Successive replacements in a nanobody against a Lysobacter protein

The target is a DUF6194 domain-containing protein from Lysobacter: MDPIDPGAEAMTQQQVIDGIVAAFDSVEAVESAQSEGGSDCFFFFGAERHFPFATVVTRDNEFDHLSRLDRDGVFRLNLGLSKPGYAAVFETAQDEAWDYTALDRLMPHPMYARMHWVSVLNPSRLTFERLQPLLAEAYELAQRQAARRPSSERH

The binder starts as this nanobody, with each chain numbered sequentially: QVQLQESGGGLVQAGGSLRLSCAAAGRTDSIGVVGWFRQAPGKEREFVGTMNFAVDSTYYADSVKGRFIISRDNAKNTVYLQMNSLKPEDTAVYYCAASSFFILREYIANYWGQGTQVTVSS

Structure prediction before any mutation:
């Protein structure tokens, strides 16, 4: 078996979770119980659990099933971008018929693209490193939402 | 903050219907999804169904699919659960829950109602 480029290796779900938590100062990762047949993780800025900036999901449901997450070892990393950030990622994208089952490929979220969410199934380390600017944007949006103080209160 | 209040529970014969209401008050413009859970005596609380406002769709647990219908009235900030063809196994306390996100999970729901009892007699 030929050697594999370390940057091309698929990351485990735990490596992705750990990487996101380590990347930012104030992340709360809320994980589901393993005994419930899933290990979803929702990433929030700070301790308030209103709107996650990223998620890792491992299960289909009746609504969200185009990624075929019931395959062994498959998980999907999702990120919430700004409208301009989302548009920039897909600026040159054509009317492409997305294969939502493809691994290691950045694509629109199968169900929440209209909310500027993007997805990658089972990212390689290289893909995950390339996602860091997008993760930072998602985290910064969450920071700004948490810092909703009237400007008159800043004096 | 958002406050949720369920109503419409009661006693009904098997095969009958009930409509539950979940009225929302407060900062309701921040709600992305509303849904229903239920807890039968001696059982864990289980998912019933959800309405996702971001994509205007509904999704149901297999046990109630085809019998229960979620709808909403935006003017009243109210979501309904129409329960048809009720069975004794539908007996439970029904809870309305909501999240600011697009996905409703018990462990990330931000807001809960106090519950309303539904009892289906054989």
């Amino acid at each position: 078996m030929d050697p594999i480029d370390p940057g091309a290796e698929a990351m485990t779900q735990q490596q992705v979770i750990d990487g996101i938590v380590a990347a930012f100062d104030s992340v709360e990762a809320v994980e589901s119980a393993q005994s419930e047949g899933g290990s979803d993780c929702f990433f929030f800025f700070g301790a308030e659990r209103h709107f996650p900036f990223a998620t890792v999901v491992t299960r289909d449901n009746e609504f969200d099933h185009l990624s075929r997450l019931d395959r062994d070892g498959v998980f999907r990393l999702n990120l919430g971008l700004s409208k301009p950030g989302y548009a920039a990622v897909f600026e040159t994208a054509q009317d492409e018929a997305w294969d939502y089952t493809a691994l290691d490929r950045l694509m629109p979220h199968p169900m929440y693209a209209r909310m500027h969410w993007v997805s990658v199934l089972n990212p390689s380390r290289l893909t995950f490193e390339r996602l860091q600017p997008l993760l930072a944007e998602a985290y910064e949006l969450a920071q700004r939402q948490a810092a909703r103080r009237p400007s008159s209160e800043r004096h | 903050q958002v406050q949720l209040q369920e109503s419409g529970g009661g006693l009904v014969q098997a095969g009958g219907s009930l409509r539950l209401s979940c009225a929302a008050a407060g900062r309701t413009d921040s709600i992305g999804v509303v849904g229903w859970f239920r807890q039968a005596p001696g059982k864990e609380r289980e998912f019933v169904g959800t309405m996702n406002f971001a994509v205007d769709s509904t999704y149901y647990a297999d046990s109630v699919k085809g019998r229960f219908i979620i709808s909403r009235d935006n003017a009243k900030n109210t979501v309904y659960l129409q329960m048809n063809s009720l069975k004794p196994e539908d007996t439970a306390v029904y809870y309305c829950a909501a999240s600011s996100f697009f996905i409703l999970r018990e462990y990330i729901a931000n807001y809960w109602g106090q519950g309303t009892q539904v009892t289906v007699s054989s």

Every structure and binding effect here is predicted by computation, and none is measured in a laboratory.

1. We begin with V55I and S57K in the binder's CDR2. Val55 rests against the target's Phe63 and Tyr112, and Ser57 against Phe63. If we apply both, predicted binding goes up, and this variant becomes the incumbent, our best design so far. Ile55 keeps valine's partners and also reaches the target's Met111, while Lys57 stays on Phe63. The extra carbon plausibly fills a hydrophobic patch, though either replacement could be responsible.

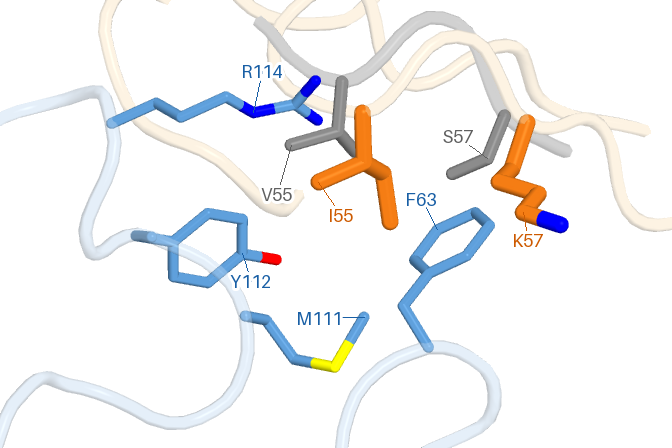
V55I and S57K beside the target's Phe63, Met111, Tyr112 and Arg114, with old side chains gray, new ones orange and target residues blue. Each close-up shows one of several predicted models, with close polar atoms joined by dashes; the discussion ignores those that don't recur across predictions.

2. Next come I55T and S99L. Ile55 covers the target's Phe63, Met111 and Tyr112, while Ser99, in CDR3, only grazes the target's His50. The variant is predicted to associate far less readily than the incumbent. It has no reliable placement on the target. Threonine may be too small and polar for that patch, or leucine may crowd the loop.

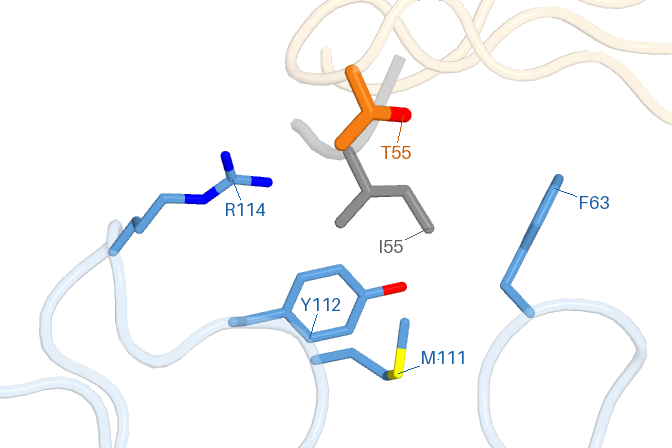
I55T overlaid on the incumbent's pose, near the target's Phe63, Met111 and Tyr112.

3. Now take K57L and Y111H. Lys57 lies on the target's Phe63, and the binder's Tyr111, in CDR3, leans on and hydrogen-bonds to the target's His50. Introducing the pair sharply lowers predicted binding. The pose becomes uncertain, so we can only speculate that histidine falls short of tyrosine's reach.

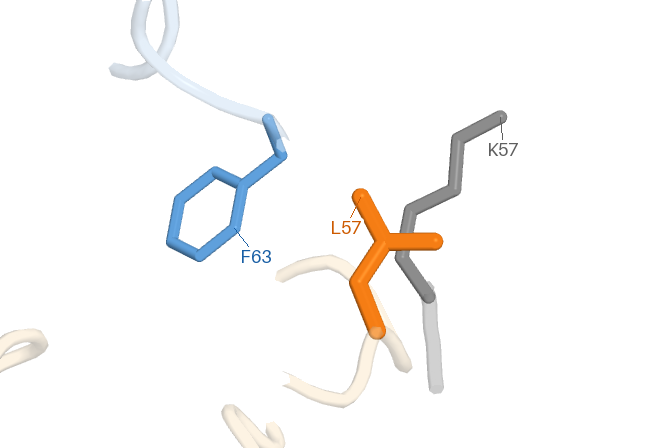
K57L beside the target's Phe63.

4. N52K and Y107K put lysines in CDR2 and CDR3. Asn52 touches the target's Phe63 and hydrogen-bonds to Tyr112, while Tyr107 spreads over the target's Val30, Ser32 and Phe42. The modelled grip loosens greatly. The binder shifts, with Lys52 keeping only the Tyr112 bond and Lys107 trading Ser32 and Phe42 for hydrogen bonds to Glu31 and Arg49. Salt bridges form elsewhere but apparently cannot make up for lost packing, including that of Ile55 on Met111.

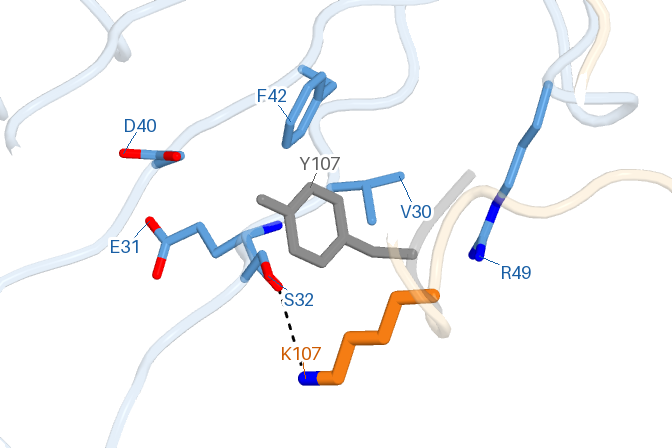
Y107K among the target's Val30, Glu31, Ser32, Phe42 and Arg49.

5. Back in CDR2, we try T50K and Y59V. The binder's Thr50 and Tyr59 both touch the target's Phe63, and Tyr59 also meets Glu62. With these applied, predicted binding goes down steeply. No dependable pose emerges. A long, charged lysine may fit poorly in threonine's space, but the valine could matter too.

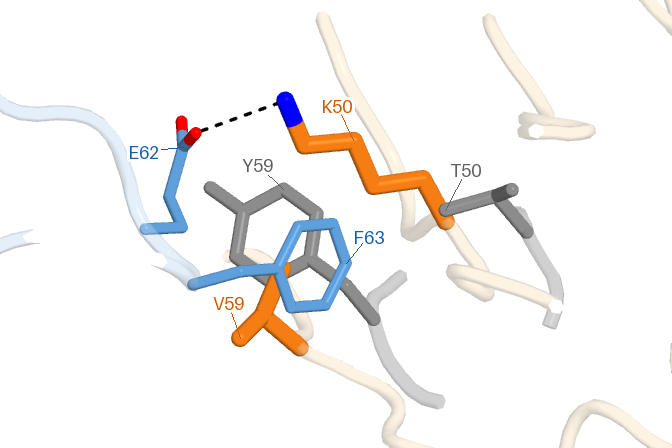
Y59V and T50K near the target's Glu62 and Phe63.

6. Y59K and Y111R replace the binder's tyrosines that meet the target's Glu62 and Phe63 on one side and His50 on the other. This variant is expected to associate much less readily. Lysine might seem a natural partner for Glu62, but the pose is too uncertain to show any pairing. As in variant 3, losing Tyr111 is a possible cause.

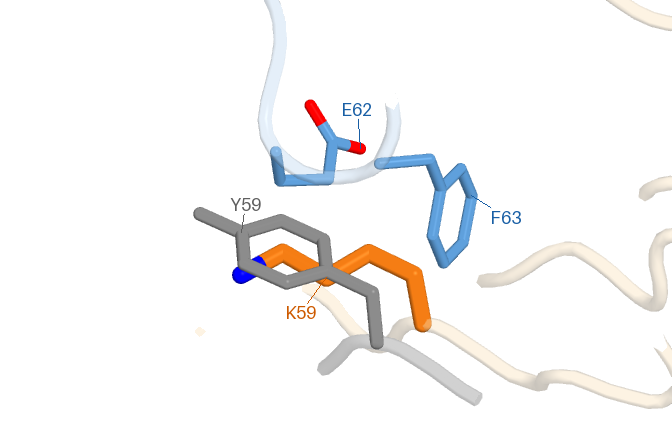
Y59K near the target's Glu62 and Phe63.

7. Y107D and A109D add acids to CDR3. Tyr107 covers the target's Val30, Ser32 and Phe42, while Ala109 touches His50 and forms a backbone hydrogen bond with Arg49. Introducing them lowers predicted binding a great deal. In a shifted pose, Asp109 keeps and extends alanine's contacts, but Asp107 holds only Ser32. A short, charged side chain is probably poor cover for Val30 and Phe42.

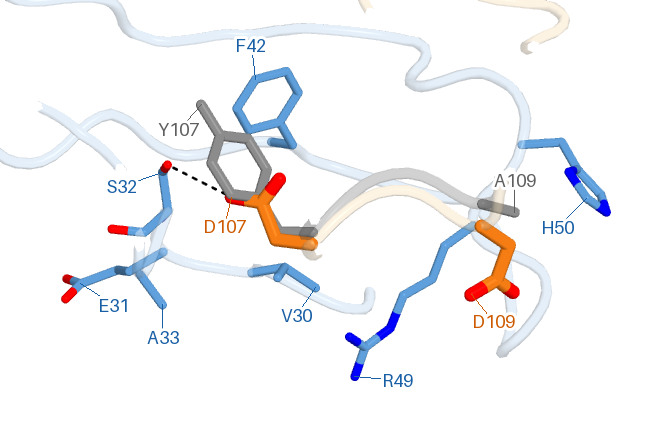
Y107D and A109D near the target's Val30, Ser32, Phe42, Arg49 and His50.

8. I103Y and Y107V change two CDR3 residues that both touch the target's Phe42, with Tyr107 also on Val30 and Ser32. The predicted grip loosens substantially. Tyr103 keeps Phe42 and adds a hydrogen bond to the target's Asp64, but Val107 no longer reaches Phe42. The binder shifts, gaining some contacts while Ile55 leaves Met111. Valine may simply be too small to stand in for the ring.

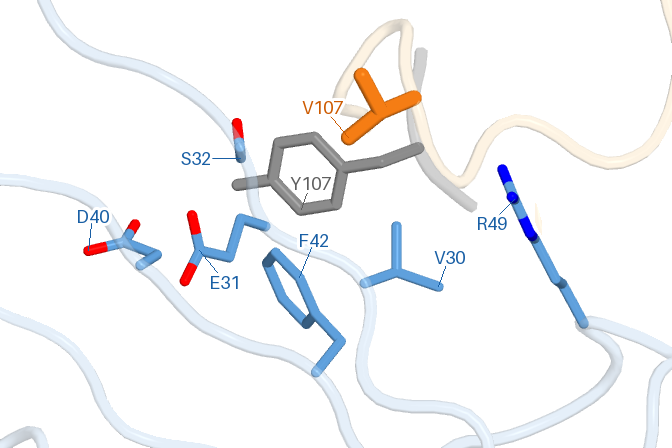
Y107V near the target's Val30, Ser32, Phe42 and Arg49.

9. Consider R27K and F102M. Arg27, in CDR1, forms a salt bridge with Glu153 on a target helix, and Phe102, in CDR3, nestles among the target's Phe51, Tyr112, Met115 and Trp117. If both are applied, computed binding drops sharply. The binder finds no settled position. Flexible methionine is probably a poor substitute for a flat ring in such an aromatic pocket.

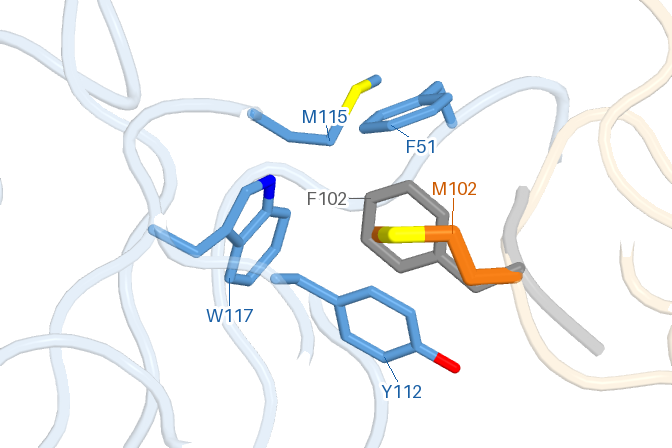
F102M among the target's Phe51, Tyr112, Met115 and Trp117.

10. Here I55T is paired with F102M, so we change the binder's residues on the Phe63 patch and in the Trp117 pocket, both of which touch the target's Tyr112. The variant is predicted to associate far less readily. Again the pose is unresolved. Each replacement has now fared badly with different partners, casting suspicion on both without isolating either.

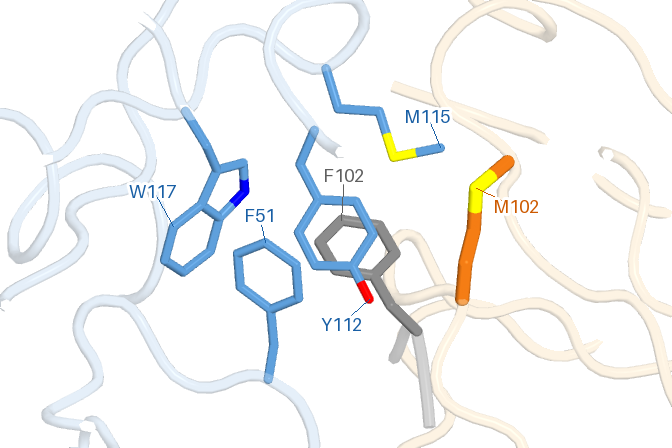
F102M in this variant, with the target's Phe51, Tyr112, Met115 and Trp117.

11. T50H and Y111H replace the binder's Thr50, against the target's Phe63, and Tyr111, against the target's His50. Introducing them greatly lowers expected binding. Neither new histidine keeps a stable contact, and Ile55 slips off the target's Met111. Histidine seems unable to take over either role.

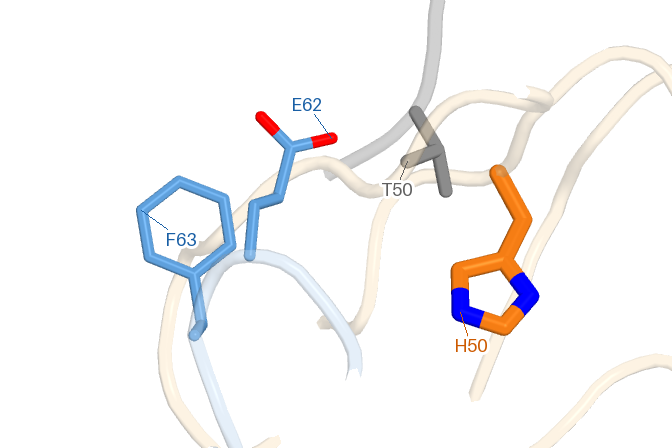
T50H near the target's Glu62 and Phe63.

12. R27K and Y59W both preserve chemical character. Arg27 pairs with the target's Glu153, and Tyr59 lies along Glu62 and Phe63. The modelled grip loosens. Lys27 gives up the salt bridge and touches the target's Pro150, while Trp59 keeps tyrosine's partners. The binder's Thr50 and Asn52 lose Phe63, perhaps because of the larger ring, though the contacts do not settle the cause.

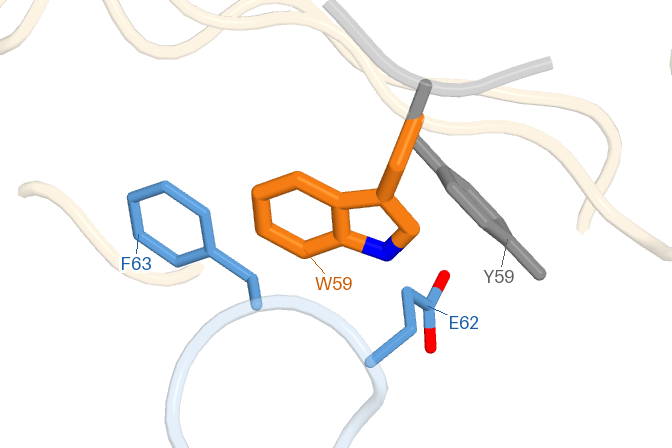
Y59W beside the target's Glu62 and Phe63.

13. K57V and Y107I bring in branched hydrophobic side chains. Lys57 meets the target's Phe63, and Tyr107 meets Val30, Ser32 and Phe42. With both applied, predicted binding goes far down. There is no trustworthy pose to inspect. Charged and aliphatic residues have now all done poorly at 107, suggesting that the ring matters, although each came with another replacement.

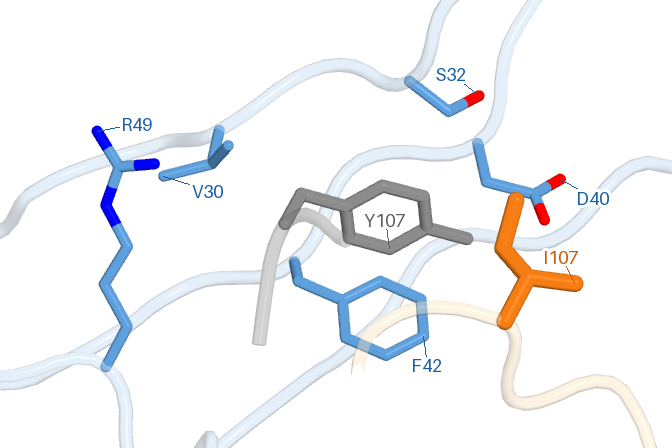
Y107I overlaid on the incumbent's pose, near the target's Val30, Ser32 and Phe42.

14. Now we try Y59S and I103E. Tyr59 rests on the target's Glu62 and Phe63, and Ile103 on Phe42. This variant is predicted to associate more readily, and becomes the incumbent. Ser59 hydrogen-bonds to Glu62, and Glu103 lies against and hydrogen-bonds to the target's Tyr112. The binder's Arg105 now bridges to Asp40 and touches Phe42, while Ile108 reaches Phe44. These gains seem to outweigh some lost Phe63 contacts and the like charge of the target's Asp64 near Glu103, but we cannot credit either replacement alone.

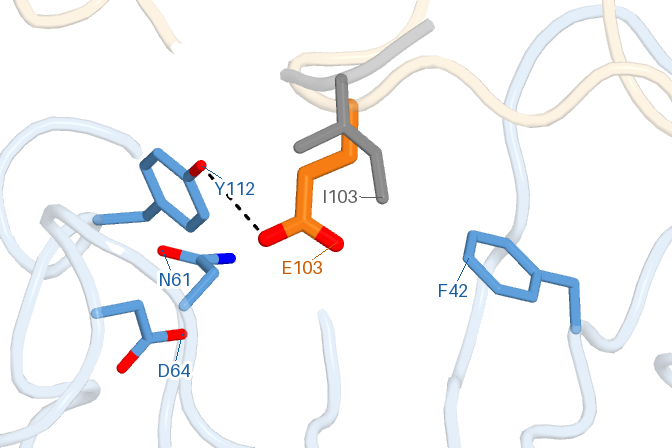
I103E among the target's Phe42, Asn61, Asp64 and Tyr112.

15. From this incumbent we make K57S and N110D. Lys57 now only brushes the target's Phe63, and Asn110, in CDR3, hydrogen-bonds to the backbone of the target's Arg49. Introducing them lowers predicted binding heavily. Ser57 touches Phe63, and Asp110 switches to the target's His50. Aspartate lacks asparagine's hydrogen-bond donor, which could explain losing Arg49, but the contacts hardly account for so large a drop.

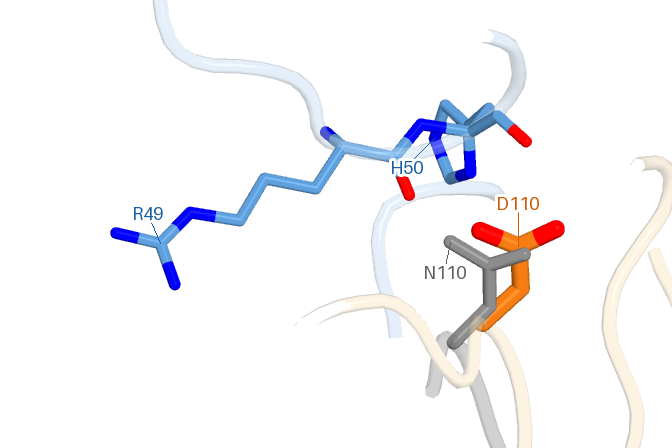
N110D beside the target's Arg49 and His50.

16. Next are T58E and I108D. Thr58, in CDR2, skims the target's Glu62, while Ile108, in CDR3, sits on Val30, Phe42 and Phe44 in the target's strands. The computed grip loosens drastically. No convincing pose remains. Aspartate would put charge on a hydrophobic surface, and glutamate would approach another acid, so either could be at fault.

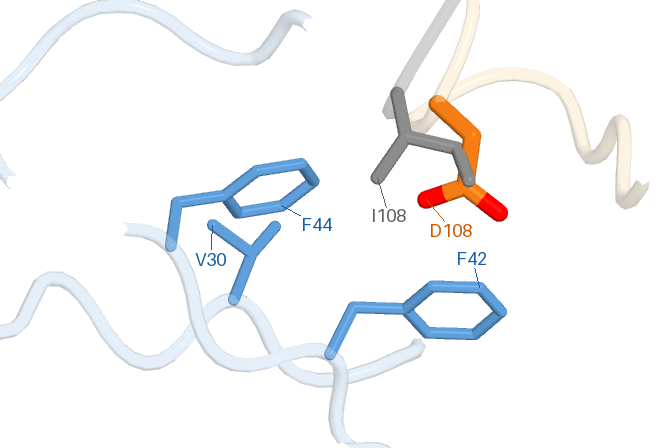
I108D overlaid on the incumbent's pose, near the target's Val30, Phe42 and Phe44.

17. A54D and I55L change neighbours in CDR2. The backbone of Ala54 hydrogen-bonds to the target's Arg114, and Ile55 covers Phe63, Met111 and Tyr112. If we apply them, predicted binding goes down. Both new residues keep those partners, but the binder's Phe102 loses Phe51 and Glu103 loses Tyr112. A small change of shape in CDR2 may be unsettling CDR3.

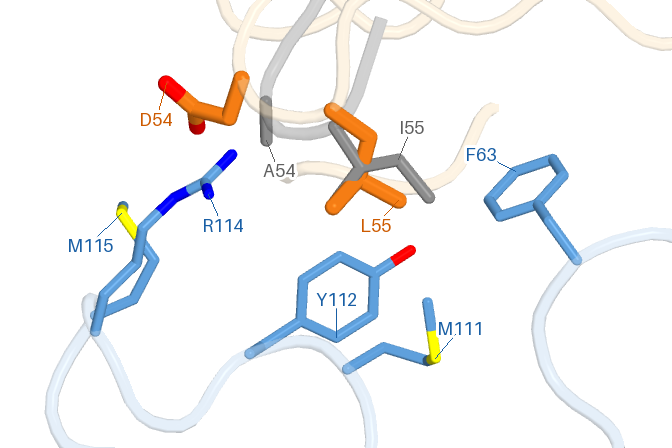
I55L and A54D near the target's Phe63, Met111, Tyr112 and Arg114.

18. Take R27E and S100L. Arg27 forms its salt bridge with the target's Glu153, and Ser100, in CDR3, has only glancing contact with His50 and Phe51. The variant is predicted to associate about as readily as the incumbent, which stays in place. Glu27 faces a like charge, while Leu100 settles against His50. Either the salt bridge matters little, or the new packing offsets its loss.

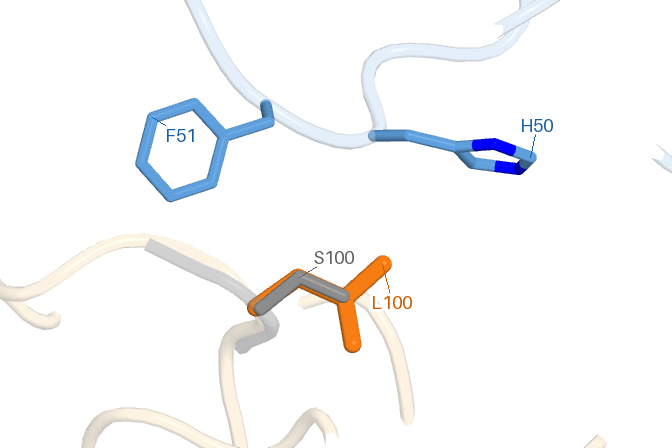
S100L beside the target's His50 and Phe51.

The best design overall is variant 14, carrying V55I, S57K, Y59S and I103E. It is predicted to bind far better than the start, with moderate confidence in the modelled interface. Its sequence is: QVQLQESGGGLVQAGGSLRLSCAAAGRTDSIGVVGWFRQAPGKEREFVGTMNFAIDKTSYADSVKGRFIISRDNAKNTVYLQMNSLKPEDTAVYYCAASSFFELREYIANYWGQGTQVTVSS

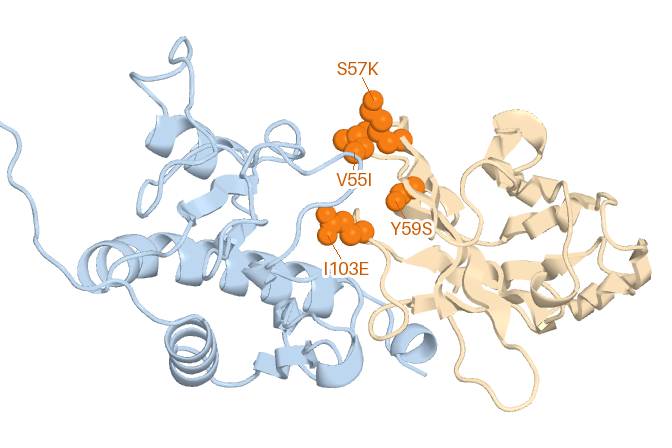
The final complex, with the target pale blue, the binder pale orange and side chains that differ from the start shown as orange spheres.

So what does this target want? The predictions favor an aromatic and hydrophobic core in CDR3. The binder's Phe101, never replaced, meets the target's Phe42, Phe51, Pro52, Thr55 and Trp117, and Phe102 fills the adjoining pocket. Tyr107 and Ile108 cover the surface around the target's Val30. In CDR2, isoleucine at 55 suits the target's Phe63, Met111 and Tyr112.

Around that core, the predictions favor well-placed polar partners: the binder's Asn52 and Glu103 for Tyr112, Ser59 for Glu62, Arg105 for Asp40, and Asn110 for the Arg49 backbone. They also favor keeping the binder's Thr50, Lys57 and Tyr111, though the final contacts do not explain why.

They argue against giving up the rings at binder positions 102 and 107, putting threonine at 55, enlarging 50, or placing charge at 107 or 108. Because every replacement came with a partner, these preferences remain inferences from pairs.